A tryptophan on one of the strands is the most distinctive residue of this site, with aromatic, aliphatic and polar neighbours around it and a helix off to one side. The target is a dynein light chain from Bdelloidea, and the binder is a helical minibinder of 90 residues. All structures here are models, and whether a change raises or lowers binding is a computed prediction that no measurement has confirmed.

Target: MARWEVQHQYSGITDVMKTNILSTISTTIDLYGSSEMFKIADNVRSWLDDTYGKHWSLIIFEVGKCGIGATHFESKYFAVKETKLGWCIDMWKQT

Starting binder: SKEELEEDIKELLEELKEILEEFKELAKEKEEEGDEEKARRAKQLVAIVEKVIYFIENAGDLKEEDLRLFKGFVQRDIAINKEDIAKLKQ

The binder's helix 2 lies against target I68, H72, F73 and that tryptophan, W92. Its helix 3 runs from target F38 past I59 to H55 and Q94. Every change is made on the binder and compared with the reference, meaning the best design so far.

Trial 1, D77→Q, is predicted to be helpful. The aspartate only grazes target S57 and Q94, whereas glutamine hydrogen bonds to S57, and binder I48 gains contact with Q94. A longer, neutral side chain probably reaches the serine more easily. This becomes the reference.

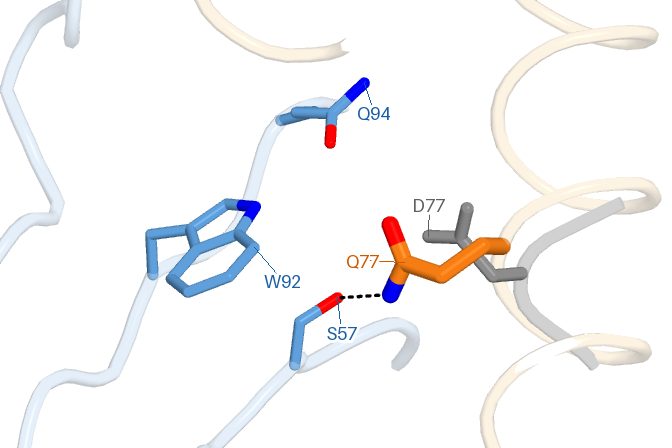
D77→Q near target S57, W92 and Q94, with the old side chain gray, the new one orange and target residues blue. The close-ups each come from a single predicted structure, whose polar contacts are dashed; the discussion ignores those that don't recur across predictions.

In trial 2, R41→D + Q44→A + D84→K is predicted to be very harmful, and no reliable bound arrangement emerges. In the reference, R41 forms a salt bridge with target E74, and both R41 and D84 hydrogen bond to target Q94. Reversing both charges may disrupt these links, though the blame cannot be divided.

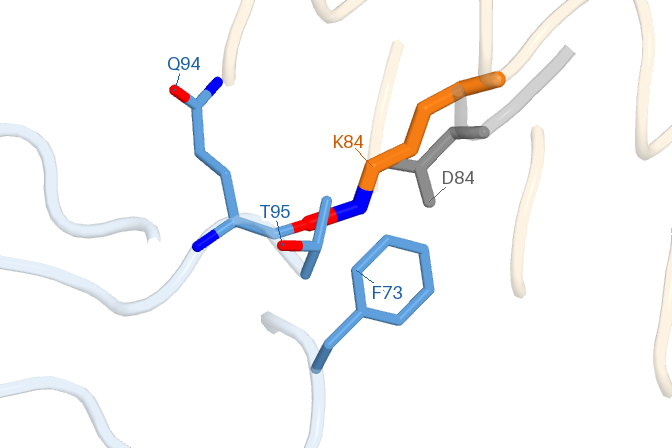
D84→K near target F73, Q94 and T95.

Trial 3 brings D66→I + L69→F + D84→Y, with a strongly harmful predicted effect. The binder shifts: I66 meets target M37 instead of F38, F69 reaches A41, I59 and I60, and Y84 trades the Q94 hydrogen bond for contact with T95. The binder's K63 also loses its salt bridge to target E36. The added hydrophobic bulk seems to displace a fit that was already good.

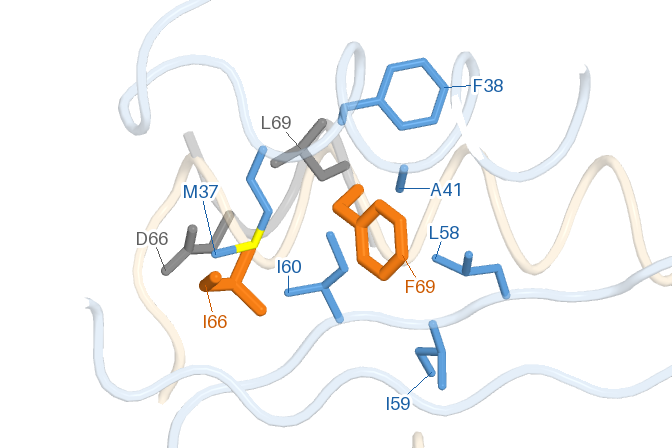
L69→F and D66→I near target M37, F38, A41 and I59, with the old binder laid onto the new pose.

R41→K, in trial 4, is predicted to be harmless but no improvement, so it is not kept. Lysine preserves the salt bridge to target E74 and gives up the hydrogen bond to the Q94 backbone, which suggests that bond is dispensable.

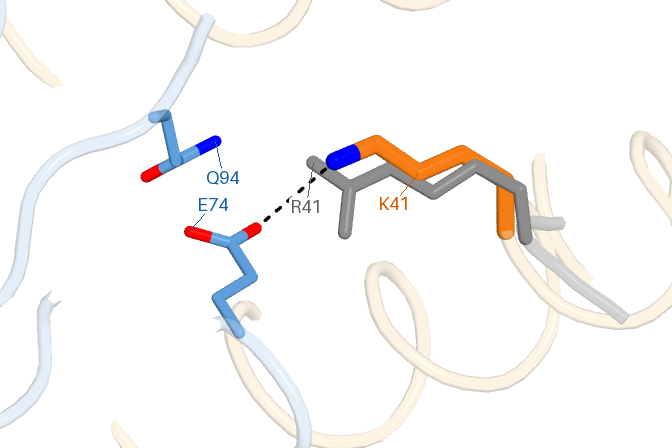
R41→K near target E74 and Q94.

For trial 5, F55→L, the prediction is severely harmful. Leucine still touches target I59 and adds G67 and I68, while binder I48 loses Q94. The contacts alone hardly explain so large a drop; perhaps the flat ring fills this hydrophobic spot better than a branched chain.

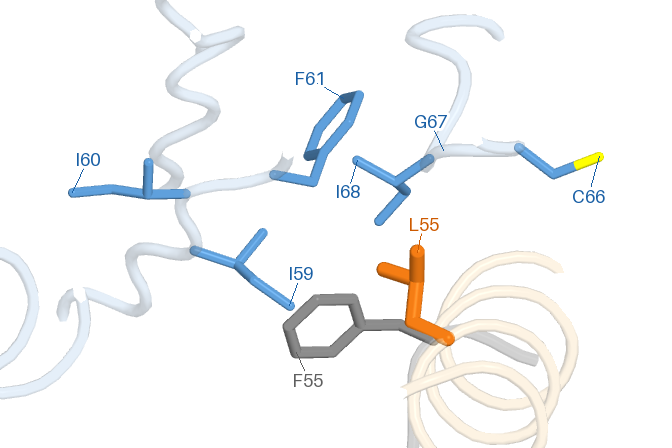
F55→L near target I59, F61, G67 and I68.

Trial 6 combines K43→E + Q44→N + Y54→F and is predicted to be helpful. Where Q44 only brushes the target, N44 settles against H72 and F73 and hydrogen bonds to E74 and the F73 backbone. F54 touches target I68 instead of C66, and position 43 has no steady contact either way. The shorter amide is a plausible source of the gain, but it is not tested alone. All three changes enter the reference.

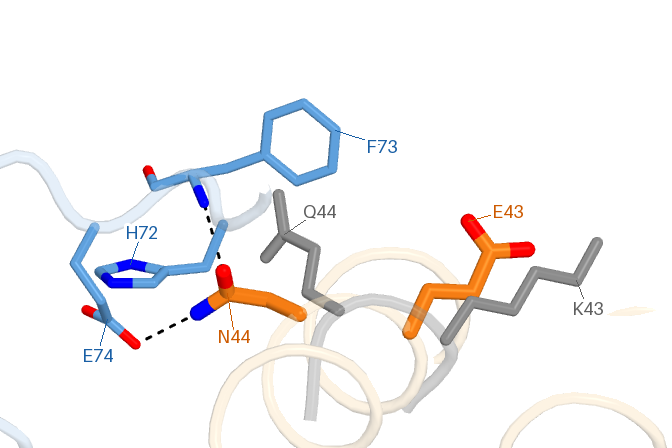
Q44→N and K43→E, with target H72, F73 and E74.

In trial 7, R76→S is predicted to be harmful. The arginine lies along target R45 and forms a salt bridge with D42, and serine makes no lasting contact. Those interactions apparently outweigh the repulsion between the two arginines.

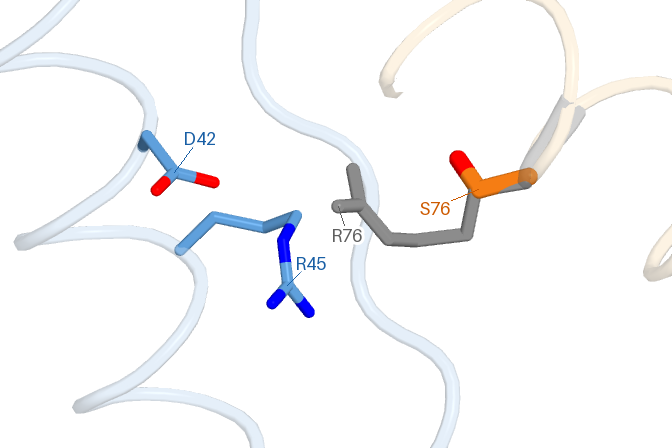
R76→S near target D42 and R45.

A47→G + F55→Y + R76→W, trial 8, also comes out harmful in the prediction. Glycine gives up most of alanine's contact with target T71 and H72, while tyrosine stays on I59. Tryptophan lies against target R45 and H55 and bonds to the W56 backbone, but cannot pair with D42. Any of the three could contribute.

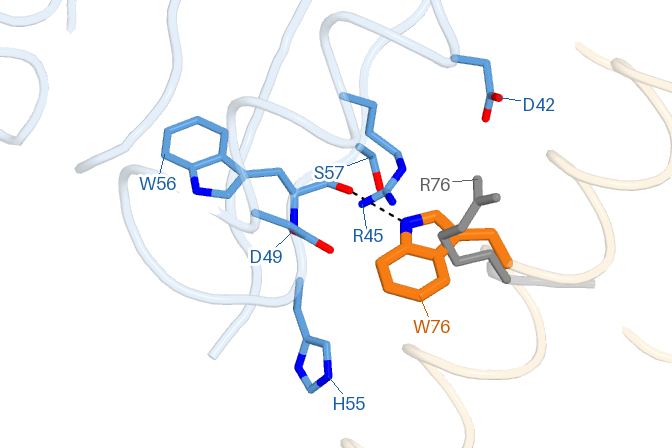
R76→W near target D42, R45, H55 and W56.

Trial 9 is N81→L, predicted to be very harmful. Asparagine hydrogen bonds to target Q94, which leucine hardly reaches, and binder R76 switches from target D42 to D49. The likely cost is leaving the glutamine without this polar partner.

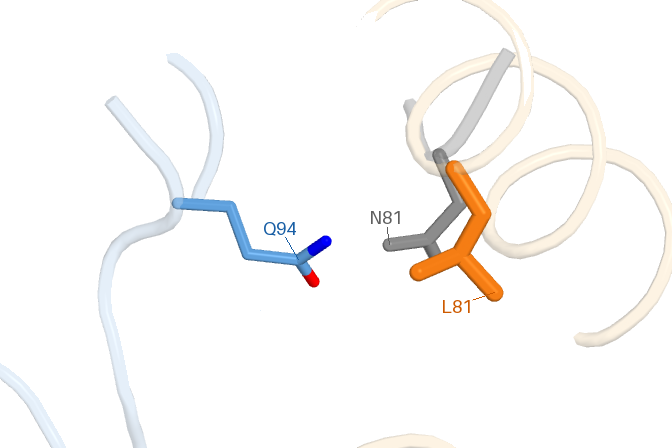
N81→L beside target Q94.

With F55→V + F73→L + I80→L in trial 10, the predicted effect is heavily harmful. Both binder phenylalanines rest on target I59 in the reference, and neither replacement does. L80 keeps its contacts with target H55 and Q94, but the binder shifts and its K51 loses D90 and W92. Uncovering I59 is a reasonable suspect.

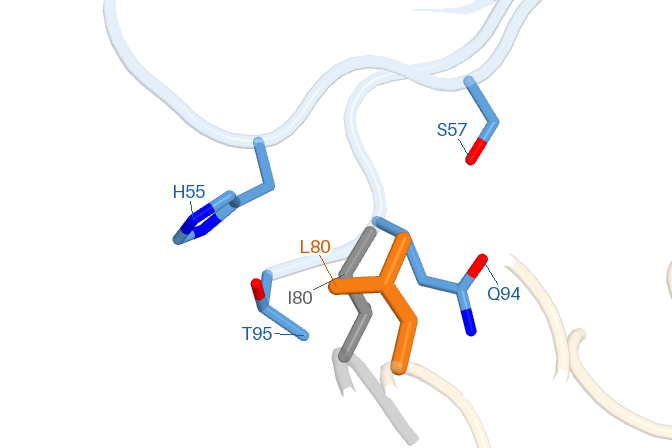
I80→L near target H55, S57, Q94 and T95.

Trial 11, N44→A + I48→V + K51→P, is predicted to be very harmful. Alanine cannot make the hydrogen bonds of N44, and valine loses target H72, E74 and Q94. K51 bonds to target H72 and the G69 backbone and pairs with D90, whereas proline keeps only a contact with I68. A proline may also distort helix 2.

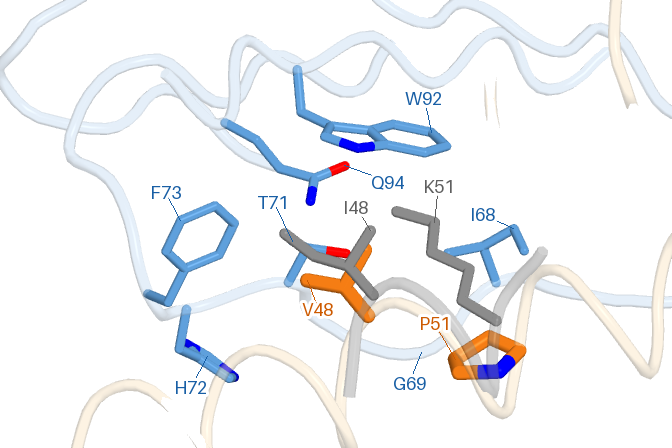
K51→P and I48→V near target I68, G69, H72, F73 and W92.

In trial 12, R41→L + N44→D + K51→T is predicted to be seriously harmful. Leucine drops the salt bridge to target E74, D44 loses the asparagine's hydrogen bonds, and threonine touches only I68. As in trial 11, positions 44 and 51 lose their polar links together, so their effects cannot be separated.

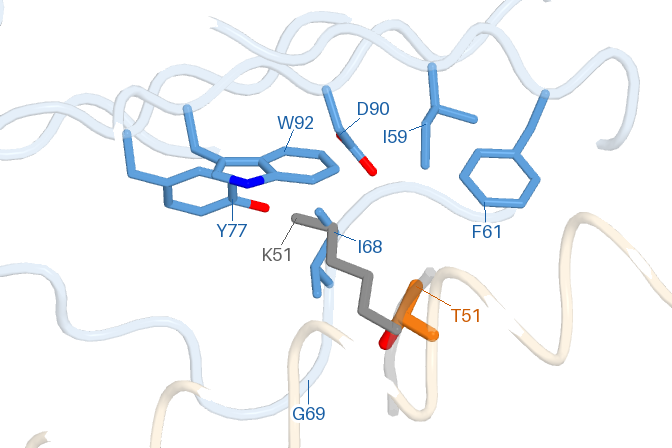
K51→T near target I68, G69, D90 and W92.

N81→R, trial 13, is predicted to be very harmful, leaving the complex without a dependable model. Arginine can donate hydrogen bonds, so polarity alone seems insufficient. Taken with the leucine result, this suggests that target Q94 needs a compact polar partner here.

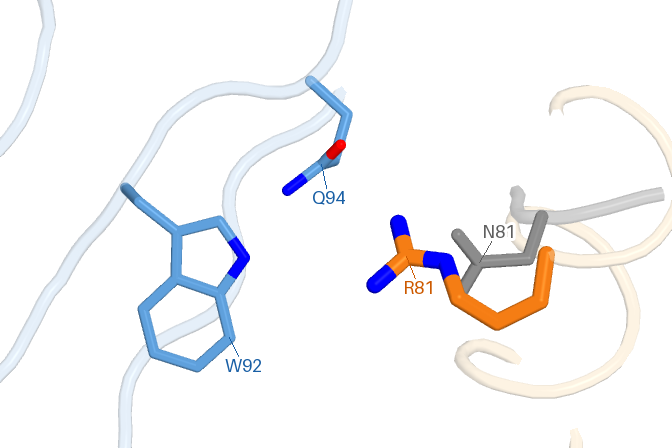
N81→R near target W92 and Q94.

Trial 14 makes I48→L + K51→D + L62→I, which is predicted to be harmless, about level with the reference, and is not adopted. L48 still covers target H72, W92 and Q94, and I62 stays on F38. Despite the reversed charge, D51 keeps hydrogen bonds to target G69 and H72 while losing the D90 salt bridge. Those bonds may matter more than the charge, at least in this combination.

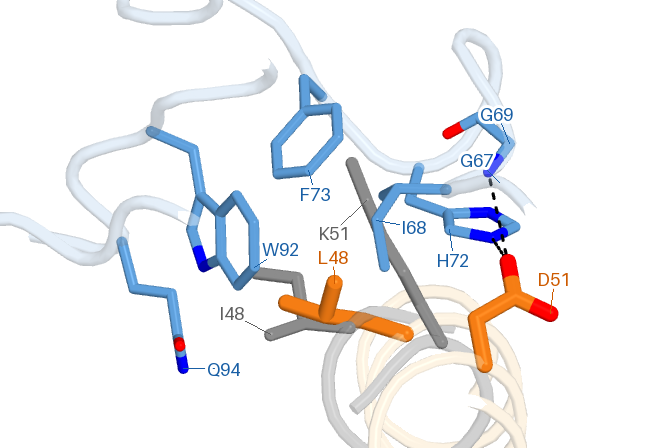
K51→D and I48→L near target I68, G69, H72 and W92.

For F70→Y in trial 15, the predicted outcome is harmful. Either ring sits against target F38, and the only contact lost is between binder K51 and target W92. The cause is unclear, though the hydroxyl may be awkward in a nonpolar patch.

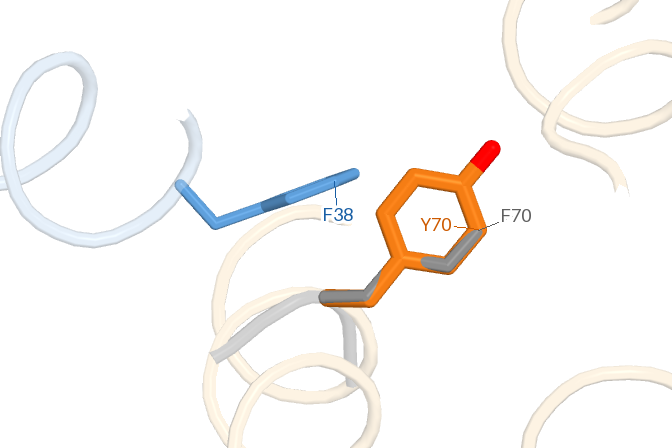
F70→Y beside target F38.

Trial 16, K63→Y + R76→A + K87→M, is predicted to be very harmful, with no trustworthy placement of the binder. The reference's salt bridges from K63 to target E36 and from R76 to target D42 can no longer form, while K87 only skims T95 to begin with. Losing both charge pairs is a plausible explanation.

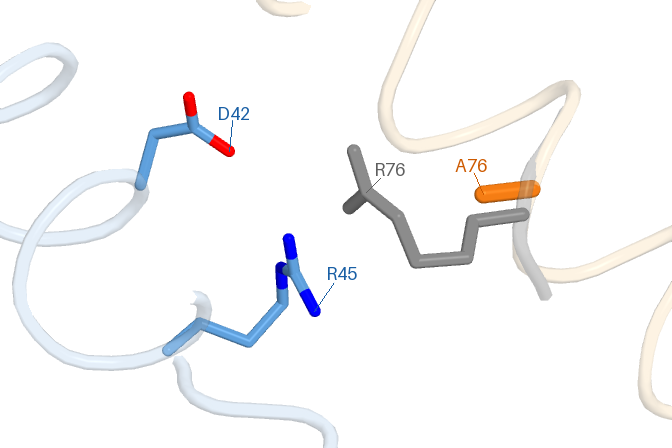
R76→A near target D42 and R45.

In trial 17, R76→G is predicted to be harmful. Like serine, glycine holds no contact with target D42 or R45, and it may loosen the helix as well. The similar outcomes point to the missing arginine as the main cost.

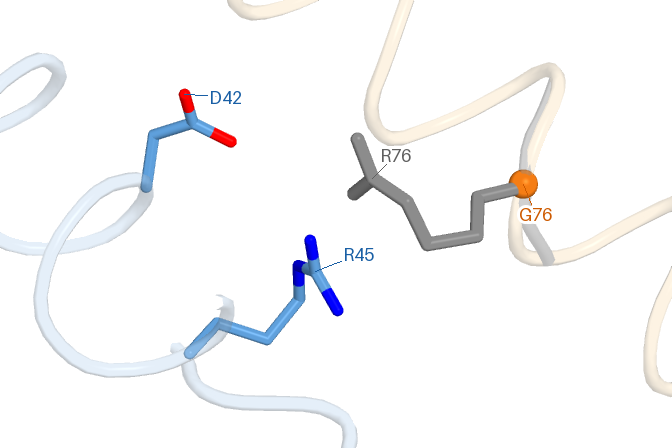
R76→G near target D42 and R45.

The best design overall is the reference from trial 6, carrying K43→E + Q44→N + Y54→F + D77→Q, and it is predicted to bind far better than the starting binder.

Final binder: SKEELEEDIKELLEELKEILEEFKELAKEKEEEGDEEKARRAENLVAIVEKVIFFIENAGDLKEEDLRLFKGFVQRQIAINKEDIAKLKQ

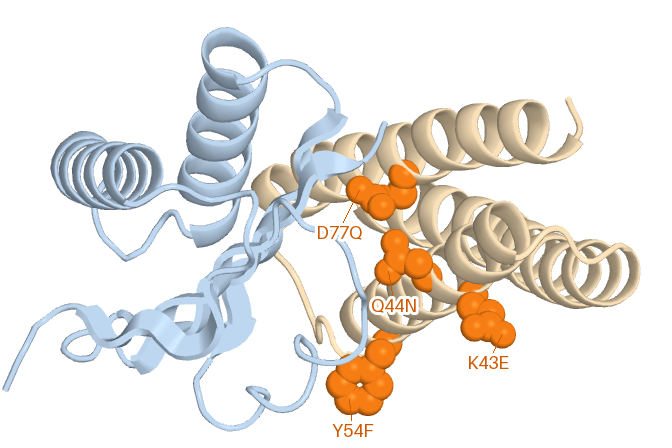
The whole final complex, with the target pale blue, the binder pale orange and the side chains that differ from the start as orange spheres.

For this target, the predictions favor a hydrophobic centre with well-fitted polar groups around it. In the centre, keep binder F55 and F73 over target I59, F70 against target F38, and isoleucine or leucine at 48 over target W92. Around it, they favor Q77 for target S57, N81 for target Q94 and R76 for target D42. On helix 2, they favor arginine or lysine at 41 near target E74 and, on evidence from combined changes, asparagine at 44 and a side chain at 51 that hydrogen bonds to target G69 and H72.

The predictions argue against leucine at 55, tyrosine at 70, a nonpolar or long charged residue at 81, and trimming the arginine at 76. Added bulk at 66 and 69 and replacement of K63 or D84 also look risky, although these are only tried alongside other changes.